Interviewer: How does a small helical protein grip a surface where greasy side chains lie among charges and exposed strand backbone? That is the problem posed by a DGC domain protein from Methanocella.

The target sequence is: MGTNSSDGTIALLTCSSPSNAGRIAIRAAVTLLQFNPGRMEWAQLKQPIEDIEEVARSADKILIIDGCPTCCVEKKLGEMGMKADGHVIVTDLLGITKSMADIKGEEVRKVIEAIDRL

The starting minibinder, 84 residues long, is: SKLARLRRVVESAEKEEHVKSDPRLREAVEQAKKVIESKGESFNDVEYSTLDYLLQRLLVEPDPAVQQEVADKIIALVERLAAQ

Predicted structure:
């Protein structure tokens, strides 16, 4: 797999938006954490910058789940002088519009699958 | 540090209106605060990671039913850690 690190920690960085795209990103991150205990850490944009930076700098691999093409998480990481090893934009991946609509399990699954391929 | 990060996320959750207005969510956060201080540096990676993502989930969760489920999971974890 492209993420084959036998002793590495993966940082999952997400937005915190209440939109469908943001909720999909957060649900995907939580699911990935549940399936990878002790191997992944999560930071989201609502957290203080020092927490986001600590998670990002301590990881061997940084994966971003941005809700929309504004790419707020990618921009925040760039302000810290870092870049992600993989990046998913929910609205682009799924071909959906950012809204307050309910989210579907298949949407979350597709984001998880996209992260897994990185 | 991981301990400092847990302290910050629990403090952030404590300040949220959805937490302050719900006795079960307040209880979960209060118990998490206590176990964070009593365990200190003794958290293993799995314990830390689990408590961290549950608190982060509670911080931003908009659905009251899911908030209750997350709070229940936090309390169950904290009770298990306190029994060690």
């Amino acid at each position: 797999m492209g993420t084959n690190s036998s002793d590495g920690t993966i940082a999952l960085l997400t937005c915190s938006s209440p939109s469908n795209a943001g909720r999909i990103a957060i649900r995907a991150a939580v699911t990935l954490l549940q399936f990878n205990p002790g191997r992944m850490e999560w930071a989201q944009l609502k957290q203080p910058i020092e927490d986001i930076e600590e998670v990002a700098r301590s990881a061997d691999k940084i994966l971003i789940i941005d809700g929309c093409p504004t790419c707020c998480v990618e921009k925040k990481l760039g302000e810290m002088g870092m870049k992600a090893d993989g990046h998913v934009i929910v609205t682009d991946l799924l071909g959906i519009t950012k809204s307050m609509a309910d989210i579907k399990g298949e949407e979350v699954r597709k984001v998880i699958e996209a992260i897994d391929r990185l | 540090s991981k301990l400092a990060r847990l302290r910050r996320v629990v403090e952030s959750a404590e300040k949220e209106e959805h937490v302050k207005s719900d006795p079960r969510l307040r209880e979960a956060v209060e118990q998490a605060k206590k176990v964070i201080e009593s365990k200190g540096e003794s958290f293993n990676d799995v314990e830390y990671s689990t408590l961290d993502y549950l608190l982060q989930r509670l911080l931003v969760e908009p659905d009251p039913a899911v908030q209750q489920e997350v709070a229940d999971k936090i309390i169950a974890l904290v009770e298990r850690l306190a029994a060690q």

Designer: Binder helix 1 faces the target's acidic E41, D51 and E54, while helix 4 lies across V30, L33 and the strand carrying W42 and Q44. Every structure and binding effect here is computed, not measured.

Interviewer: The first mutant combines R8W and V46L. What happens?

Designer: Predicted binding is much weaker, with no reliable placement on the target. Binder R8 forms salt bridges with target D51 and E54, and V46 rests against target P37. Tryptophan cannot pair with those acids, a plausible cause, though neither swap is isolated.

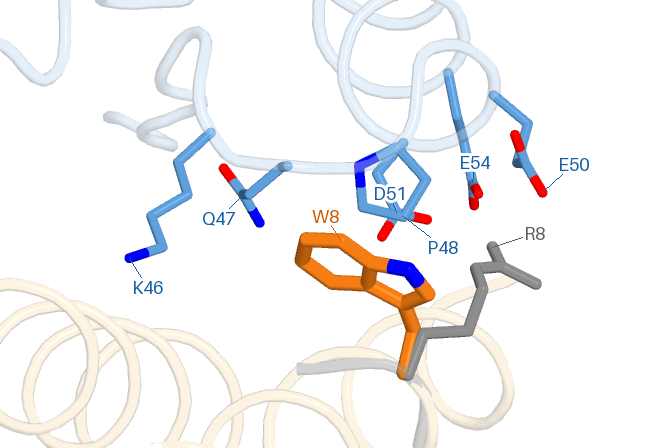
R8W overlaid on the earlier pose near target D51 and E54, with the old side chain gray, the new orange and target residues blue. The close-ups each come from a single predicted structure, whose polar contacts are dashed; the text counts only contacts that most of the models share.

Interviewer: What about Y53E with Q56M, on helix 4?

Designer: A large predicted loss, and the binding mode is uncertain. Binder Y53 covers target V30, L33, Q34 and W42, a mostly nonpolar patch that probably disfavors a charge. Methionine also lacks the amide through which binder Q56 hydrogen-bonds to target Q44 and the W42 backbone.

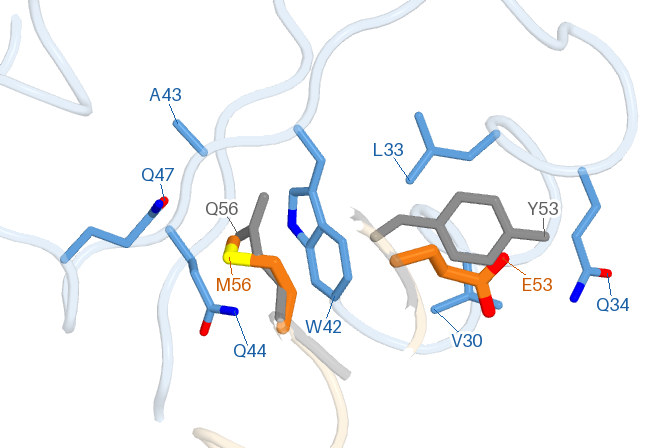
Y53E and Q56M beside target V30, L33, W42 and Q44.

Interviewer: And Q56N plus R57K?

Designer: The predicted effect is strongly negative, again without a dependable pose. Asparagine keeps the amide but may be too short to reach the target strand. Lysine preserves the positive charge that R57 holds near target R27.

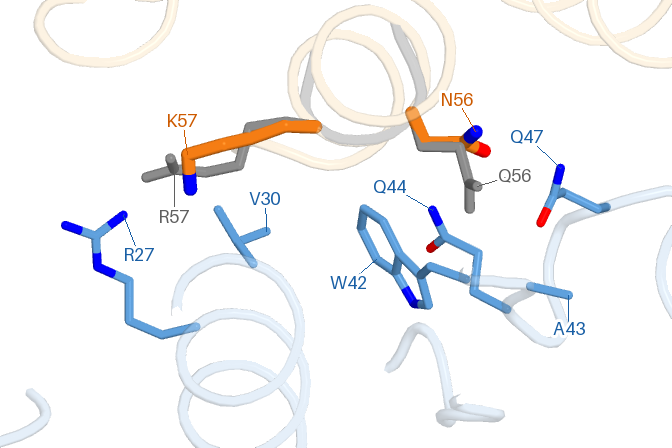
Q56N and R57K overlaid on the earlier pose near target R27, W42 and Q44.

Interviewer: How does Y48F fare?

Designer: It underperforms in silico. Binder Y48 only grazes target E41, and phenylalanine makes no lasting contact. The hydroxyl may help beside that acid, but so faint a contact explains little.

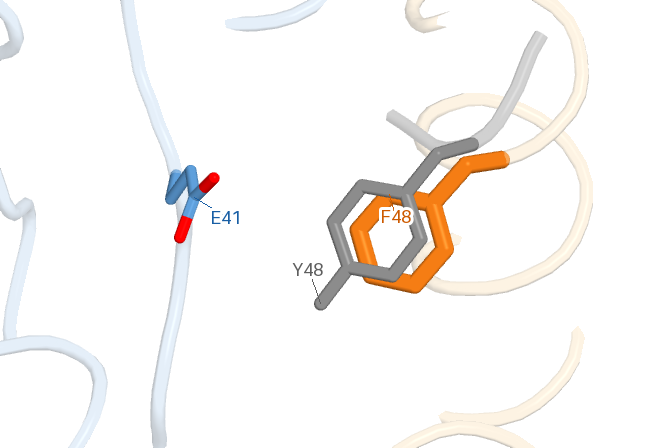
Y48F near target E41.

Interviewer: What does Y53M do?

Designer: Predicted binding is stronger, making this the running best. Methionine keeps target V30, L33 and W42 while giving up Q34. Binder R8 also gains contact with target P48, and R57 with W42. A flexible nonpolar chain may fit this patch more comfortably than a rigid ring.

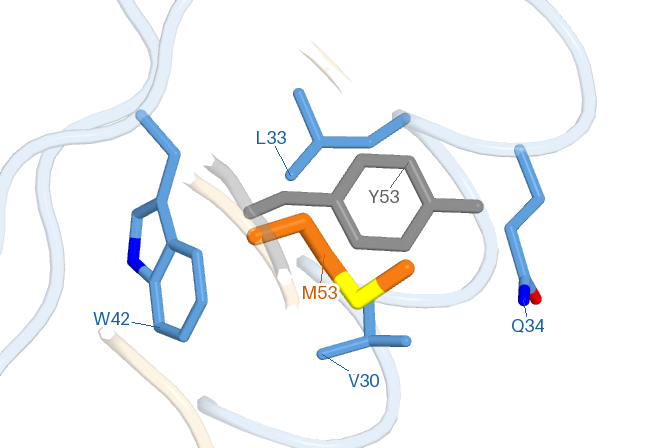
Y53M against target V30, L33, Q34 and W42.

Interviewer: Building on that, E16G and M53L?

Designer: The mutant underperforms badly in silico. Glycine removes binder E16's salt bridge to target K46. Leucine reaches V30 but not L33 or W42, and binder Q56 loses its backbone hydrogen bond to target Q44. Either swap could be responsible.

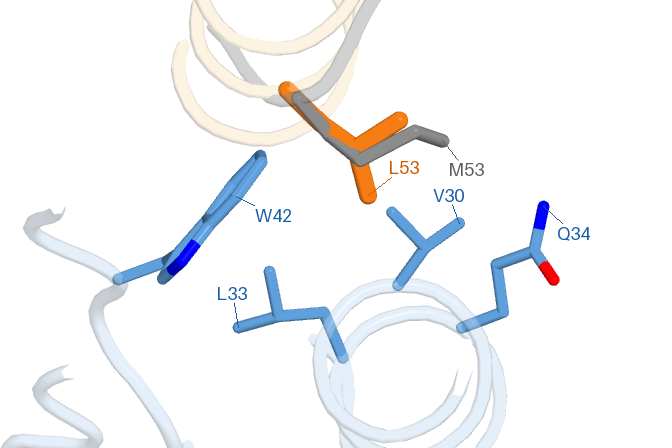
M53L beside target V30, L33 and W42.

Interviewer: What about R8L alone?

Designer: It is predicted to be highly deleterious, leaving no trustworthy pose. Leucine cannot replace the salt bridges to target D51 and E54. Since this swap stands alone, it is good evidence that the arginine matters, probably through its charge and reach.

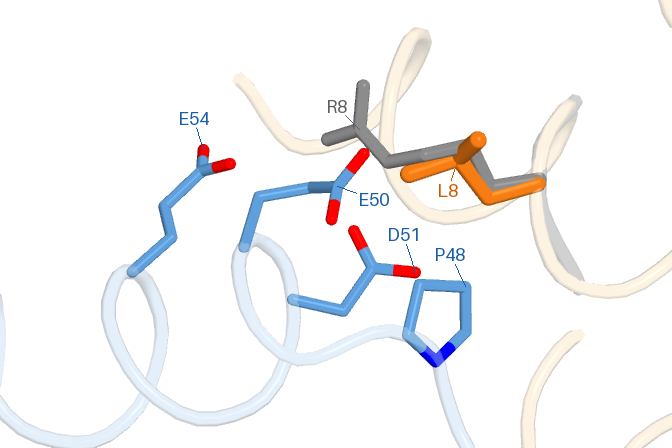
R8L overlaid on the earlier pose near target P48, E50, D51 and E54.

Interviewer: And D52F with V60S?

Designer: Predicted binding is far weaker. Phenylalanine, like the aspartate, only skims the target. Serine trades valine's packing against target I26, Q44 and K46 for a hydrogen bond to Q44, while binder Q56's side chain switches its bond from Q44 to Q47. Lost packing may contribute, as may the added bulk at 52.

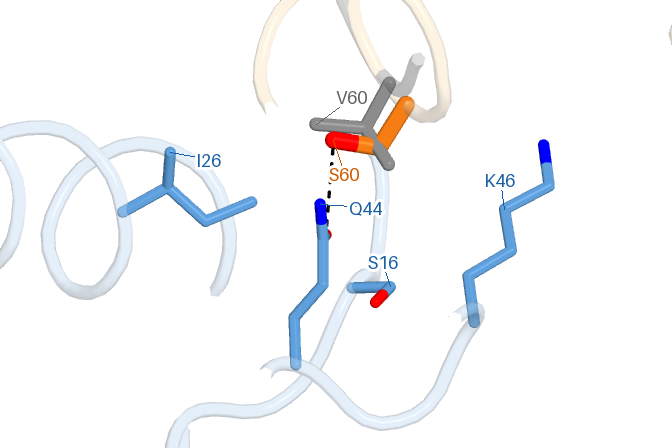
V60S among target S16, I26, Q44 and K46.

Interviewer: On helix 1, how do R5Y and R8S behave together?

Designer: They bring a steep predicted loss, and the complex cannot be modelled with confidence. Binder R5 pairs with target E41 and lies along D51, E54 and V55. Removing both arginines presumably leaves that acidic surface poorly matched.

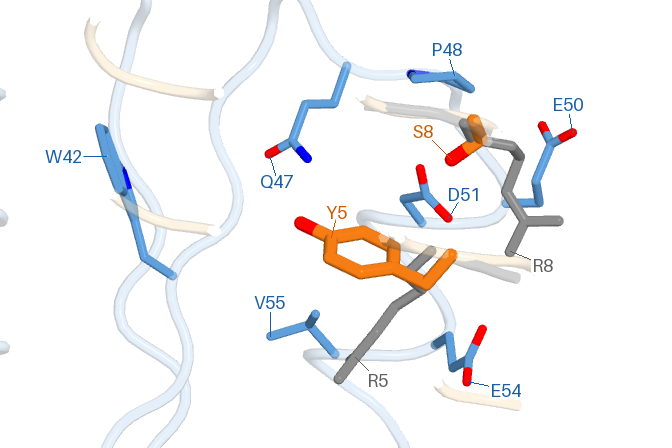
R5Y and R8S overlaid on the earlier pose near target D51, E54 and V55.

Interviewer: Suppose R5Y comes with K2R instead?

Designer: The predicted effect is sharply negative, with no credible docking. Binder K2 also pairs with target E41, and arginine retains that charge. This points toward R5Y, though only by inference.

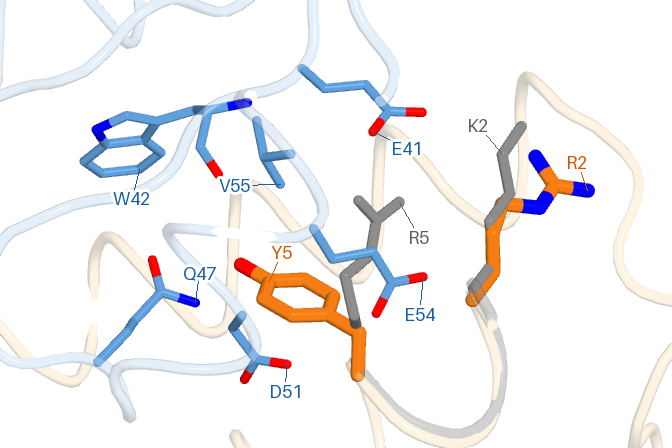
K2R and R5Y overlaid on the earlier pose near target E41, D51 and E54.

Interviewer: What comes of D45A and R80Q?

Designer: A predicted gain, and both swaps join the running best. Neither original residue holds a steady contact; A45 just brushes target G38, and Q80 makes none. Binder V46 gains contact with target P37 and M53 with Q34, while R8 loses P48 and its E54 salt bridge. The contacts give no clear explanation.

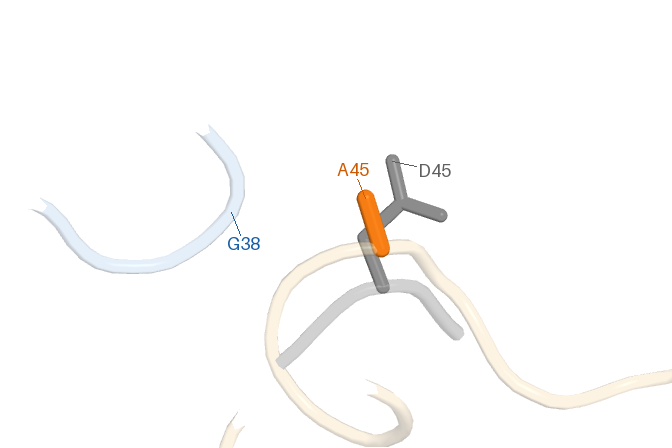
D45A near target G38.

Interviewer: How about D52S with R57H?

Designer: The pair is predicted to be neutral, so it is not kept. Serine gives up a marginal contact with target W42. Histidine touches V30 and W42 and removes the like-charge pairing with target R27, but binder Q56 loses its backbone bond to Q44. Gains and losses may cancel.

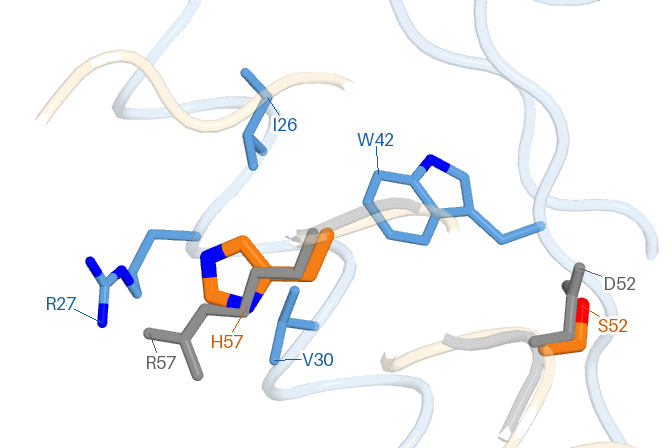
D52S and R57H near target I26, R27, V30 and W42.

Interviewer: And K2R with V60L?

Designer: Predicted binding is essentially unchanged, and the running best stays. Arginine keeps the salt bridge to target E41. Leucine adds target I26 and W42 to valine's contacts, yet binder Q56's backbone bond to Q44 disappears. Wider contact need not mean a better fit.

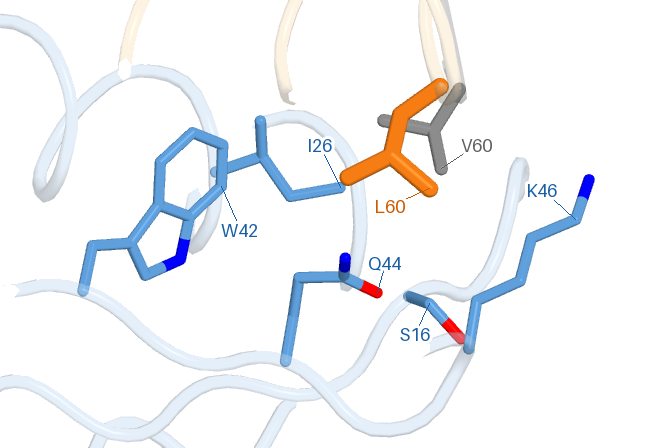
V60L among target I26, W42, Q44 and K46.

Interviewer: What does E30A do, on helix 3?

Designer: Its predicted effect is negligible, and it is left behind. Neither side chain engages the target, which probably explains the indifference.

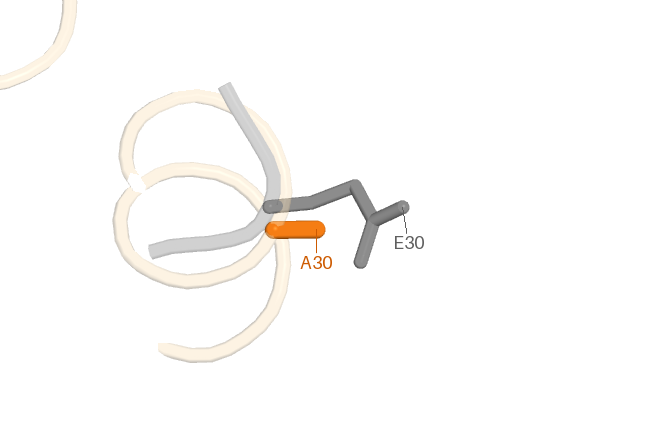
E30A, with no target residue close enough to draw.

Interviewer: What about Q56I by itself?

Designer: Predicted binding is much weaker. Isoleucine still touches target W42 and Q44, but the hydrogen bonds at this position vanish, and binder R5 loses its salt bridge to E41. Alongside the methionine and asparagine mutants, this suggests the strand needs both glutamine's amide and its length.

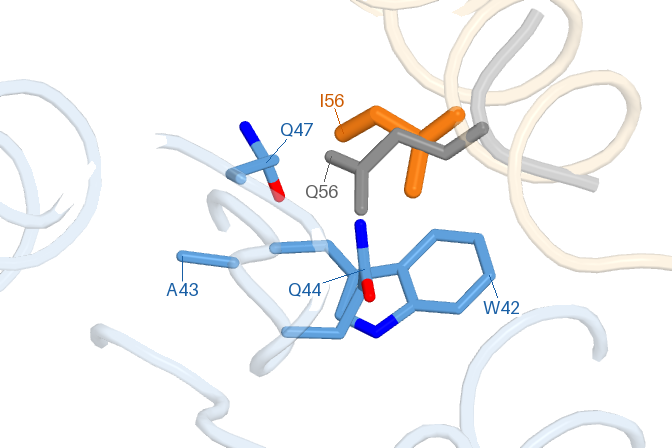
Q56I beside target W42, A43, Q44 and Q47.

Interviewer: And S12L with R57H?

Designer: This mutant outperforms the running best in silico and replaces it. Leucine reaches target Q47, which serine does not, while binder Q56 releases that residue. Histidine keeps V30 without the likely repulsion from target R27. The earlier R57H mutant makes no headway, hinting at a role for L12, but neither swap is tested alone.

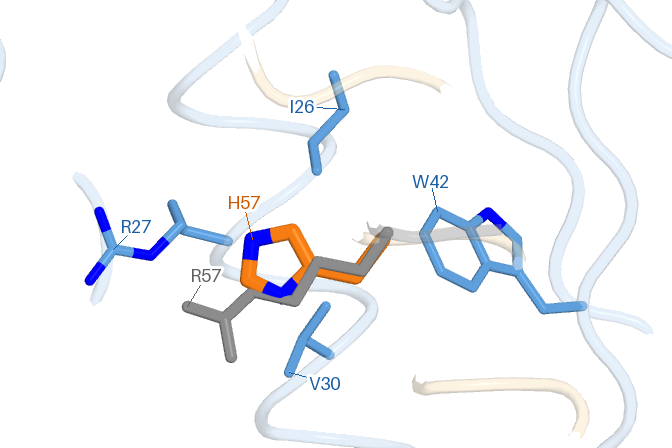
R57H near target I26, R27, V30 and W42.

Interviewer: Which design is best overall?

Designer: That one, carrying S12L, D45A, Y53M, R57H and R80Q. Its predicted binding is far stronger than the starting design's, with a confidently modelled interface.

Its sequence is: SKLARLRRVVELAEKEEHVKSDPRLREAVEQAKKVIESKGESFNAVEYSTLDMLLQHLLVEPDPAVQQEVADKIIALVEQLAAQ

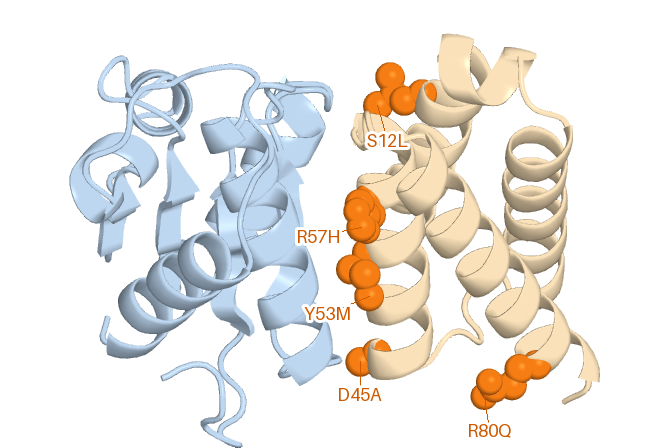
The final complex, with the target pale blue, the binder pale orange and side chains changed from the start as orange spheres.

Interviewer: So what does this target want from a binder?

Designer: The predictions favor arginines at binder positions 5 and 8, facing target E41, D51 and E54, and glutamine at 56 to hydrogen-bond with the W42 strand. At 53 they prefer methionine to tyrosine over target V30, L33 and W42. With less certainty, they support a positive charge at 2, glutamate at 16 opposite target K46, tyrosine at 48, valine or leucine at 60, and leucine at 12 together with histidine at 57.

They argue against stripping charge from the helix 1 arginines or making 56 nonpolar. Shortening 56, putting glutamate or leucine at 53, and placing serine at 60 also look risky, though each appears only alongside another swap.